User: A phenylalanine wedged against the binder's helices marks this site on an Hpt domain-containing protein from Nocardioides.

The target is: MSAVDATCLERLAHDVSSLPFVVAFVEKYDRLLPERVRRVVGHIAEGDLDQALDAVLSLRVSSTFVGAQELVELSRRVEDHLRTGDLVGAALRAALIHEAAQRTQRALTAFVSELRVTS

The starting minibinder is: MSAERVEEILNRVLDKFRHRLTPEELEMAEEAIEVFLDQFEEEHGDDDDEDITEEEFLAEFEEALDEDEFGDVLGLVVALIRAALRFLRRRRNR

Here is the predicted structure of the unmutated complex.
Amino acid sequence: MSAVDATCLERLAHDVSSLPFVVAFVEKYDRLLPERVRRVVGHIAEGDLDQALDAVLSLRVSSTFVGAQELVELSRRVEDHLRTGDLVGAALRAALIHEAAQRTQRALTAFVSELRVTS
Amino acid sequence: MSAERVEEILNRVLDKFRHRLTPEELEMAEEAIEVFLDQFEEEHGDDDDEDITEEEFLAEFEEALDEDEFGDVLGLVVALIRAALRFLRRRRNR
């Protein structure tokens, strides 16, 4: 599974019909992603189930918008653990999120670079 | 039309759909609106037709939704941004 679904990003770019908007939106996602990841990991480490669930839902929904399918899948697994009160399972899944976020940012940077070249 | 007017219309349309959104989905819709407004350059010629109503914008939005590209929250946000862009392009082509 690649970090980002290129088909999703291509469809978003076509449907919005605004390259500047898509680029700005992806760049905003990239800027917010480290804090979203930090909130997930931090609230799980604190045992704060309700806030951890809020954080991981925010990560999953934002990742869905940019086609970051690896983060969506990891977020869904963390959600499942949190909803059953399984903080250990949530922490184990969340430990994978930092590297997945880095892969996502690299893929989005490459995608944005391709959009600017072909426009 | 000014960015403040566009923001008012977008937020009123979003409010009509607020009950269909989770707090996280609403957050993303609001972030998309913010990105759009940041890209929107305010024109000094904002003496354009200020009579353009929420009803006209909603009609553009509903047309975009009928295209049914995504069928979820992403589709709702895309429809909002497409409606705003179509609306602004029509004014610039006058």
């Amino acid at each position: 599974m690649s970090a980002v679904d290129a088909t999703c990003l291509e469809r978003l770019a076509h449907d919005v019909s605004s390259l500047p908007f898509v680029v700005a939106f992806v760049e905003k996602y990239d800027r917010l992603l480290p804090e979203r990841v930090r909130r997930v990991v931090g609230h799980i480490a604190e045992g704060d189930l309700d806030q951890a669930l809020d954080a991981v839902l925010s990560l999953r929904v934002s990742s869905t918008f940019v086609g970051a399918q690896e983060l969506v899948e990891l977020s869904r697994r963390v959600e499942d653990h949190l909803r059953t009160g399984d903080l250990v399972g949530a922490a184990l899944r969340a430990a994978l999120i930092h590297e997945a976020a880095q892969r996502t940012q690299r893929a989005l940077t490459a995608f944005v670079s391709e959009l600017r070249v072909t426009s | 039309m000014s960015a403040e007017r566009v923001e008012e219309i977008l937020n009123r349309v979003l409010d009509k759909f607020r009950h269909r959104l989770t707090p996280e989905e609403l957050e993303m819709a609001e972030e998309a609106i913010e990105v759009f407004l940041d890209q929107f350059e305010e024109e000094h010629g904002d003496d354009d037709d200020e009579d353009i109503t929420e009803e006209e914008f909603l009609a553009e939005f509903e047309e975009a939704l009928d295209e049914d590209e995504f069928g979820d929250v992403l589709g709702l946000v895309v429809a909002l941004i497409r409606a705003a862009l179509r609306f602004l392009r029509r004014r610039r082509n006058r």

What surrounds that ring?

Reply: It is the target's F21, part of a hydrophobic patch with F25 and F65, bordered by charged residues such as R11, D15, K28, R36 and D54. The binder faces it mainly with helices 2 and 4. Every structure and effect here is predicted, and none is measured. Mutations are always in the binder, and each variant is compared with the incumbent, the best design so far.

User: E31 forms a salt bridge with target R36, and V35 rests on target F21, A24, F25 and K28. Is E31->M with V35->A likely to gain or lose affinity?

Reply: Likely to lose a great deal, and no reliable pose emerges. Removing a charge pair and shrinking a central hydrophobic side chain could each be responsible.

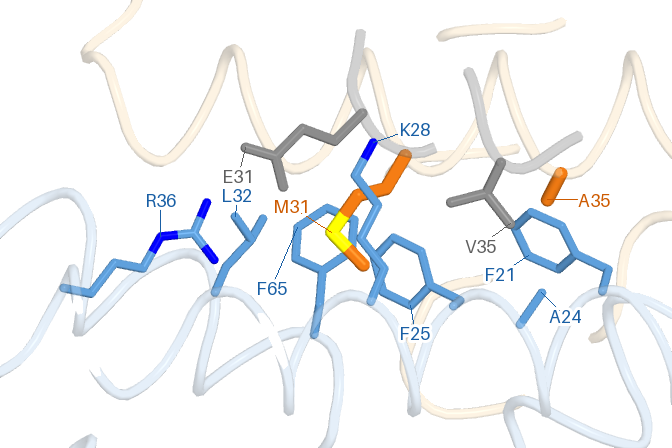
E31->M and V35->A overlaid on the incumbent's pose near target F21, F25, K28 and R36, with old side chains gray, new ones orange and target residues blue. The close-ups each come from a single predicted structure, whose polar contacts are dashed; the description keeps to bonds found in a majority of the models.

User: F36 touches target F21, and Q39 touches target P20 and A24. If I introduce F36->M and Q39->N, does binding go down?

Reply: Yes, predicted binding drops. M36 still meets F21, but the shorter N39 reaches only P20, and helix 4 gives up some packing. Either mutation may loosen the fit.

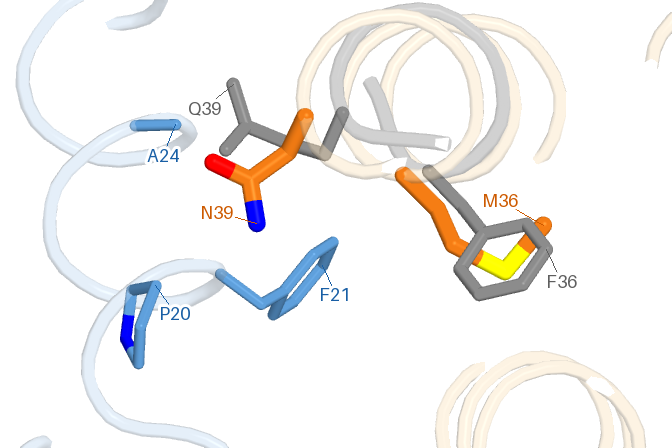
F36->M and Q39->N beside target P20, F21 and A24.

User: Does Q39->E alone, beside target P20 and A24, disrupt association?

Reply: Yes, severely in the prediction, which cannot place the binder with confidence. Glutamate has glutamine's shape but is charged and cannot donate hydrogen bonds, which may be costly at this reach into the site.

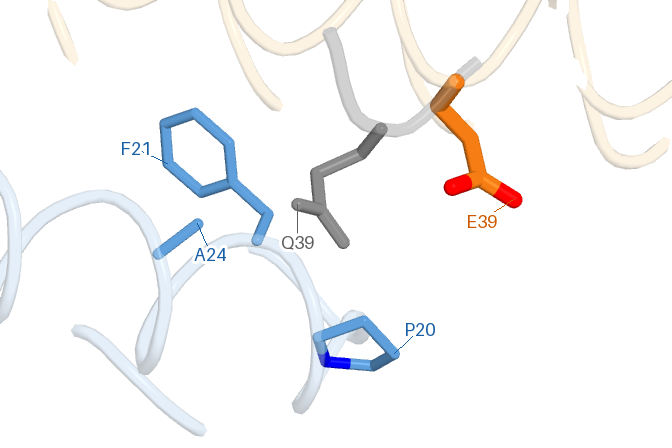
Q39->E overlaid on the incumbent's pose near target P20, F21 and A24.

User: V35 sits on the aromatic patch, while R82 lies against target D15 and V16 and hydrogen-bonds to the D15 backbone. Is V35->A with R82->Q tighter or looser?

Reply: Much looser, as modelled, with no dependable pose. Both variants containing A35 fare badly, suggesting that valine's bulk matters, though neither isolates it.

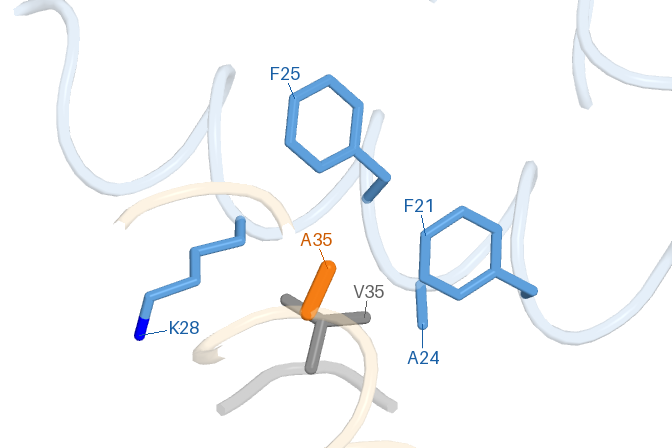
V35->A beside target F21, A24, F25 and K28.

User: E31 pairs with target R36, and L74 touches target F65. What is the verdict on E31->L with L74->M?

Reply: Strongly unfavourable in the prediction, and the binding mode becomes uncertain. Leucine cannot balance the arginine's charge, a plausible cause, although M74 may contribute.

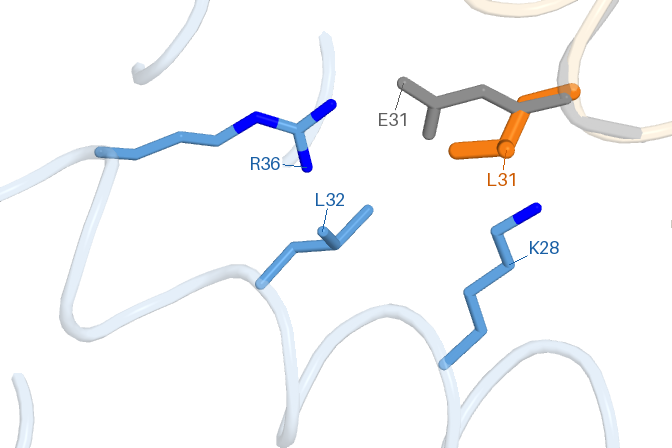
E31->L overlaid on the incumbent's pose near target K28, L32 and R36.

User: E24 lies on target L57, S58 and V61, close to the like charge of D54. A32 touches target F25. Does E24->Q with A32->M gain or lose affinity?

Reply: It is likely to gain. Q24 keeps the packing and hydrogen-bonds to D54, while M32 extends to F21, F25 and F65. Relieved repulsion and a better-filled aromatic patch may both help. This variant becomes the incumbent.

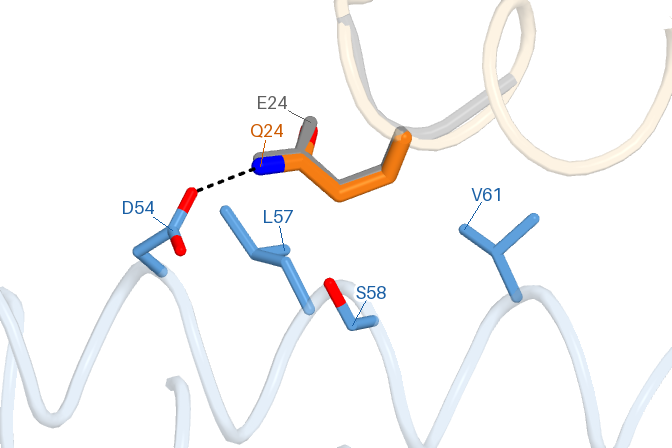
E24->Q beside target D54, L57, S58 and V61.

User: L65, in helix 3, has no lasting target contact. R89 touches target S17 and hydrogen-bonds to its backbone. With L65->I and R89->E, does binding go down?

Reply: No, predicted binding goes up, and both mutations are carried forward. Neither new residue holds a contact with the target, so the contacts do not explain the gain.

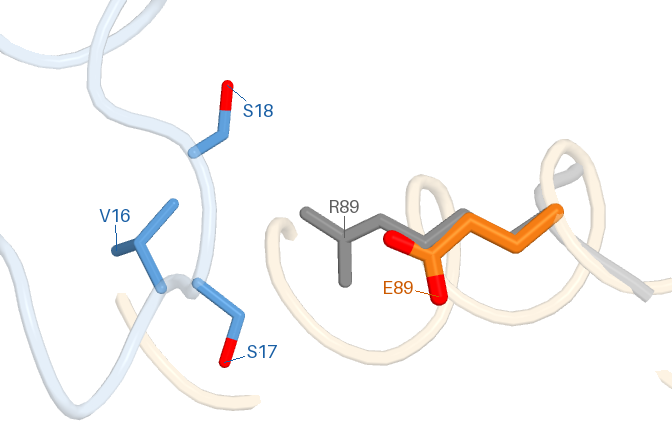
R89->E near target V16, S17 and S18.

User: Q24 bonds to target D54, and M32 spans the target's phenylalanines. Does reverting both, Q24->E and M32->A, disrupt association?

Reply: Yes, predicted association suffers badly, and no trustworthy pose remains. The reversal presumably restores the repulsion and empties the space over the rings.

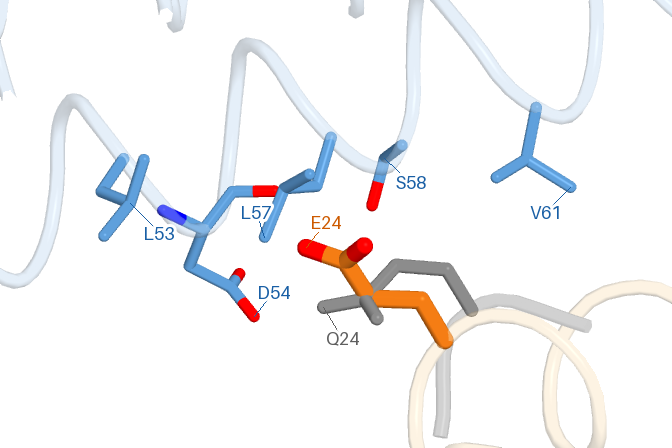
Q24->E overlaid on the incumbent's pose near target D54, L57, S58 and V61.

User: V78 touches target D15, and L85 touches target V16 and S18. Is V78->T with L85->F tighter or looser?

Reply: Tighter, by prediction, making it the new incumbent. T78 meets target L12, and F85 adds F21 to the leucine's contacts. M32 also reaches L12, and I81 reaches V16. A ring against F21 is an appealing explanation, but the threonine may share the credit.

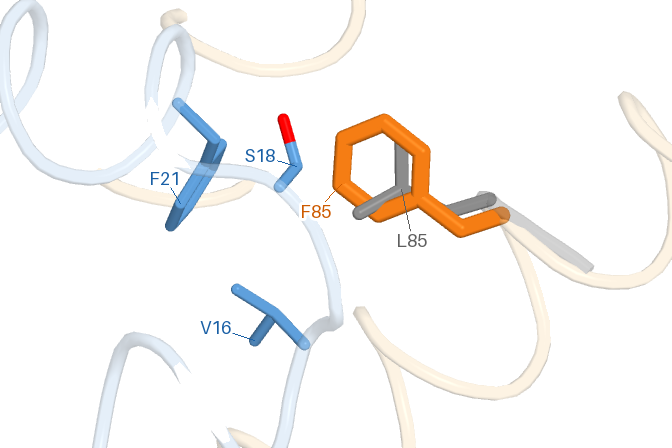
L85->F beside target V16, S18 and F21.

User: F87, in helix 4, makes no regular contact with the target. What is the verdict on F87->V?

Reply: Favourable; computed binding rises, and V87 joins the incumbent. It also stays clear of the target, but the binder's D68 gains a salt bridge with target R11. The effect is presumably indirect, perhaps through how the helices settle.

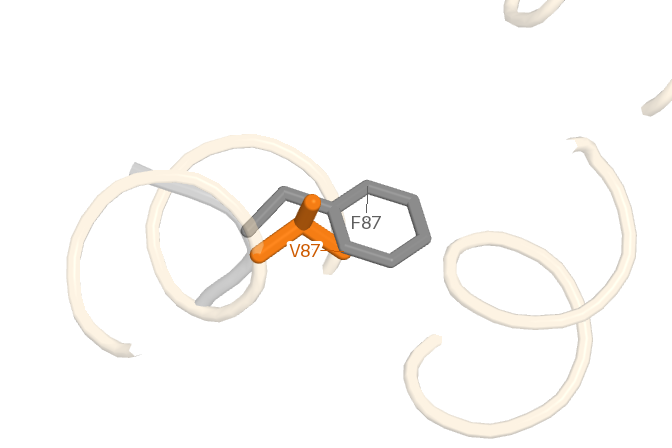
F87->V, with no target residue close enough to be drawn.

User: M32 now touches target L12, F21, F25 and F65. Is M32->A alone likely to gain or lose affinity?

Reply: Likely to lose heavily. Alanine only grazes F21 and F25, and the binder's M28 slips off F25 and S62. This isolates the methionine's value, which probably lies in filling the space among the rings.

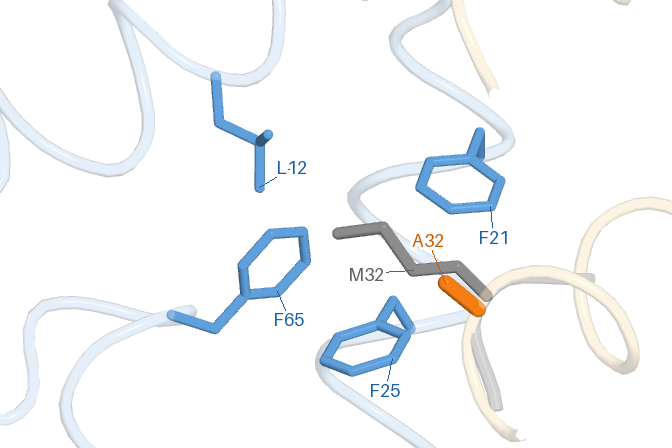
M32->A beside target L12, F21, F25 and F65.

User: M28 lies against target F25, S62 and F65. If I introduce M28->L, does binding go down?

Reply: Yes, it drops sharply in the prediction. L28 keeps F25 and F65 but trades S62 for V61, and the binder's D68 and D72 lose their salt bridges with target R11. A branched side chain may seat the binder differently from flexible methionine.

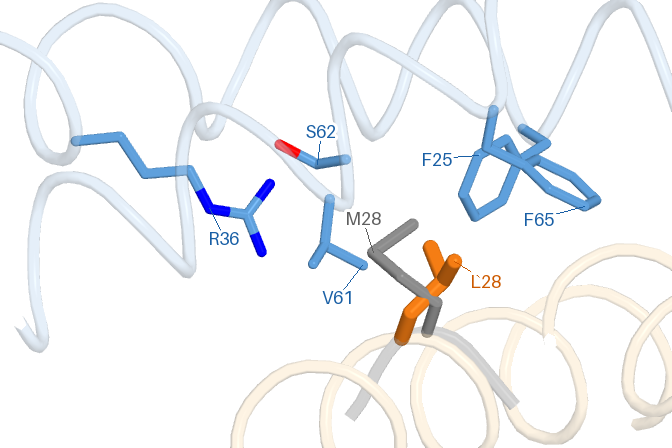
M28->L beside target F25, V61, S62 and F65.

User: Take that same M28, plus F85, which touches target S18 and F21. Does M28->Q with F85->T disrupt association?

Reply: Yes, the predicted disruption is large. Q28 touches V61, S62 and F65 but misses F25, and T85 merely brushes V16. The binder's Q39 also loses its hydrogen bonds to the backbone of target P20 and F21. Both mutations put polar groups where hydrophobic ones covered rings, a likely cost.

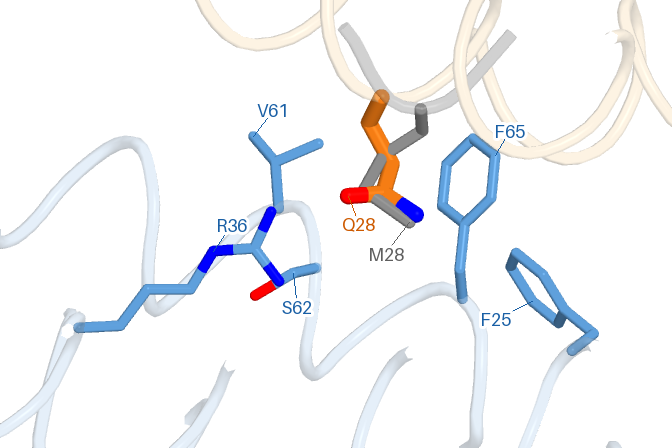
M28->Q beside target F25, V61, S62 and F65.

User: M28 and M32 share target F25 and F65. Is M28->L with M32->A tighter or looser than the incumbent?

Reply: Looser, as computed. L28 again shifts toward V61, A32 scarcely reaches the rings, and the R11 salt bridges disappear. The loss is smaller than with either mutation alone, which the contacts do not clearly explain.

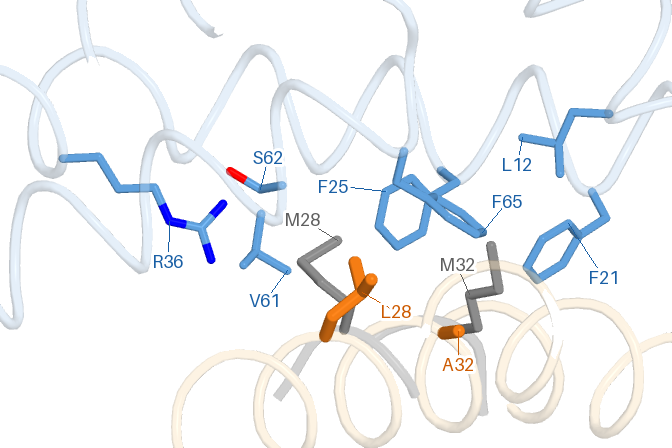
M28->L and M32->A beside target L12, F21, F25, V61 and F65.

User: G75 skims target R11, and F85 rests on target S18 and F21. What is the verdict on G75->Q with F85->L?

Reply: Very unfavourable for predicted binding. Q75 finds no stable partner, L85 makes only glancing contact with V16, and the binder's D68 and F70 let go of R11. Losing the ring at 85 may matter, but so may replacing glycine.

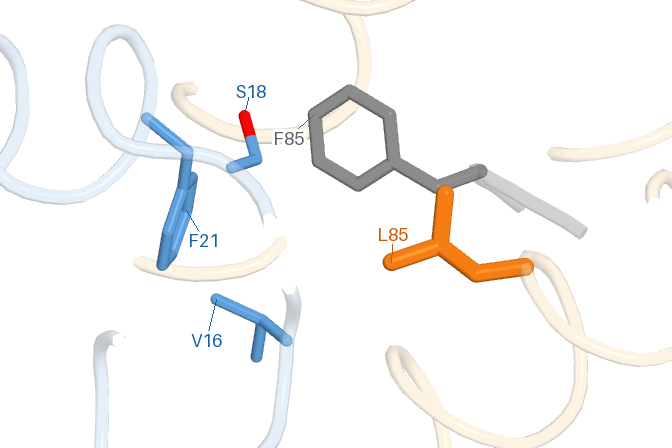
F85->L beside target V16, S18 and F21.

User: The binder's own D15, in helix 1, and A79, in helix 4, have no persistent target contacts. Does D15->A with A79->M gain or lose affinity?

Reply: Likely neither; affinity probably holds, and the incumbent stays. A15 remains out of contact, while M79 reaches the target's D15. A hydrophobic side chain probably gains little against an aspartate.

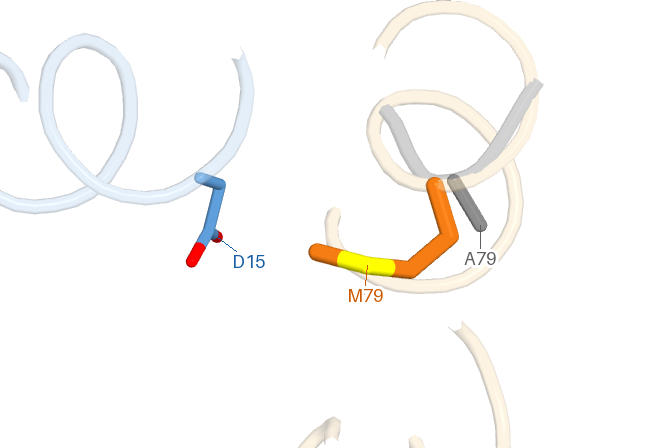
A79->M beside target D15.

User: Q39 touches target P20 and F21 and hydrogen-bonds to their backbone. L74 touches target R11 and F65. With Q39->D and L74->V, does binding go down?

Reply: No, predicted binding holds about steady, and neither mutation is kept. D39 hardly reaches P20, V74 retains F65, and the binder's R82 gains a salt bridge with target D15, which may compensate. Negative charge at 39 is therefore not always costly. Aspartate may stop short of where glutamate causes trouble, though the surrounding design also differs.

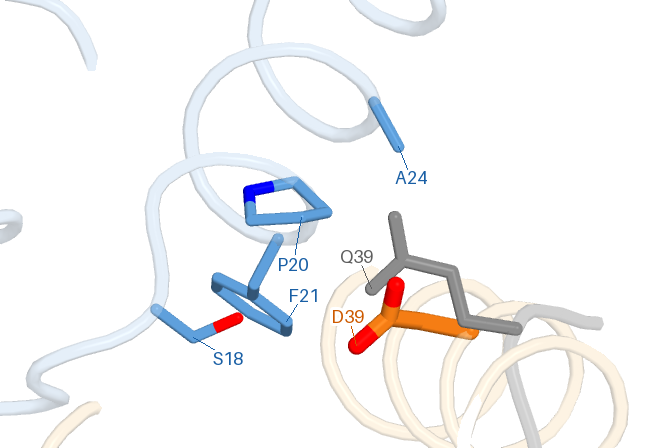
Q39->D near target S18, P20, F21 and A24.

User: Does A79->M alone, at a position with no steady partner, disrupt association?

Reply: No, modelled association is essentially unaffected, so alanine stays. M79 again touches target D15, while the binder's L74 loses R11. The added contact seems too peripheral to help.

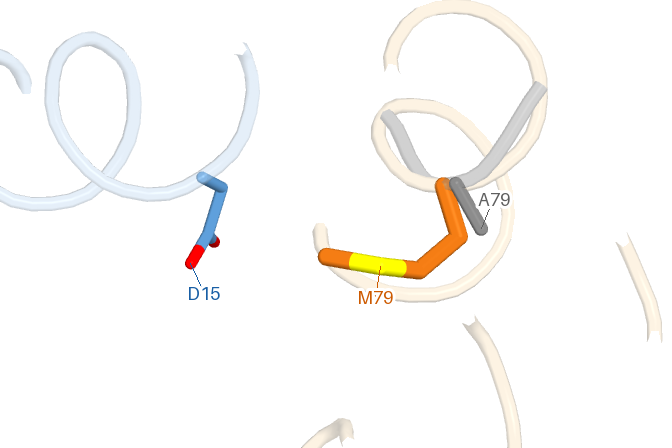
A79->M on its own beside target D15.

User: E31 touches target K28 and pairs with R36, while Q39 bonds to the backbone of target P20 and F21. Is E31->R with Q39->K tighter or looser?

Reply: Far looser by prediction, with no convincing pose. R31 would bring positive charge toward K28 and R36, and lysine may not reproduce glutamine's hydrogen bonds. Their separate effects are unknown.

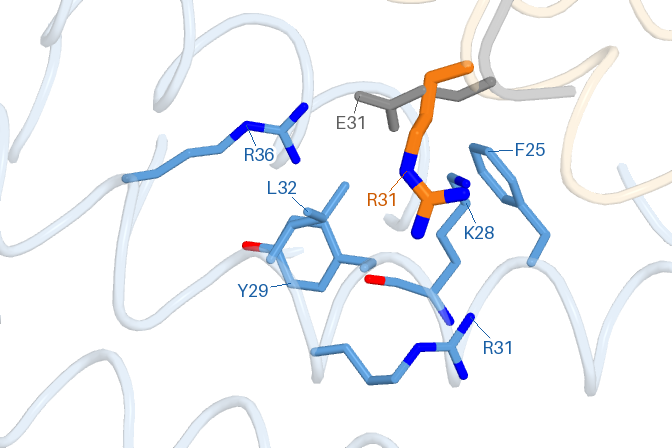
E31->R and Q39->K overlaid, with E31->R shown on the incumbent's pose near target K28, L32 and R36.

User: Which design comes out best overall?

Reply: The incumbent carrying E24->Q, A32->M, L65->I, V78->T, L85->F, F87->V and R89->E. It is predicted to bind far better than the start, with a confidently modelled interface.

Its sequence is: MSAERVEEILNRVLDKFRHRLTPQELEMAEEMIEVFLDQFEEEHGDDDDEDITEEEFLAEFEEAIDEDEFGDVLGLVTALIRAAFRVLERRRNR

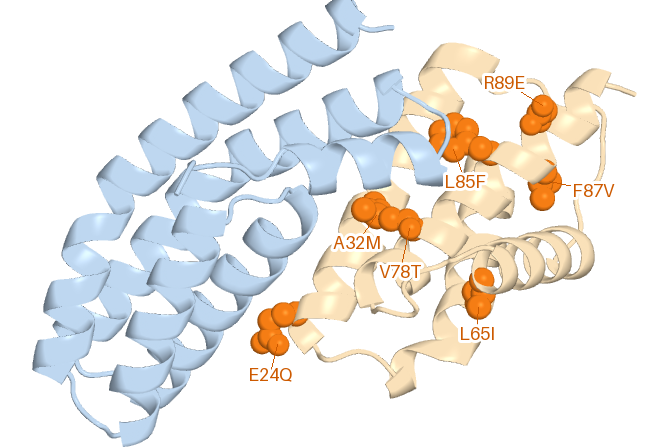
The whole final complex, with the target pale blue, the binder pale orange and side chains that differ from the start as orange spheres.

User: What does this target want from a binder?

Reply: The predictions favor thorough hydrophobic cover of target F21, F25 and F65. The clearest evidence is for the binder's M28 and M32, each supported by a single mutation. V35 and an aromatic ring at 85 also appear valuable, though both are only varied alongside other positions. F36, L74, V77 and I81 complete the cover.

Around that patch, the predictions favor matching the target's polar groups: neutral Q24 beside D54, acidic E31 facing K28 and R36, and Q39 at the backbone of P20 and F21. In the best design, the binder's E27 and E34 also pair with target R36 and K28, its D68 and D72 with R11, and its R82 bonds to the D15 backbone. Positions away from the interface can matter too, as valine at 87 shows.

They argue against shrinking 32, leucine at 28 and glutamate at 39. Less certainly, they argue against alanine at 35, removing the ring at 85, an acid at 24, and a hydrophobic or positive residue at 31. Extra bulk at 79 brings no predicted benefit.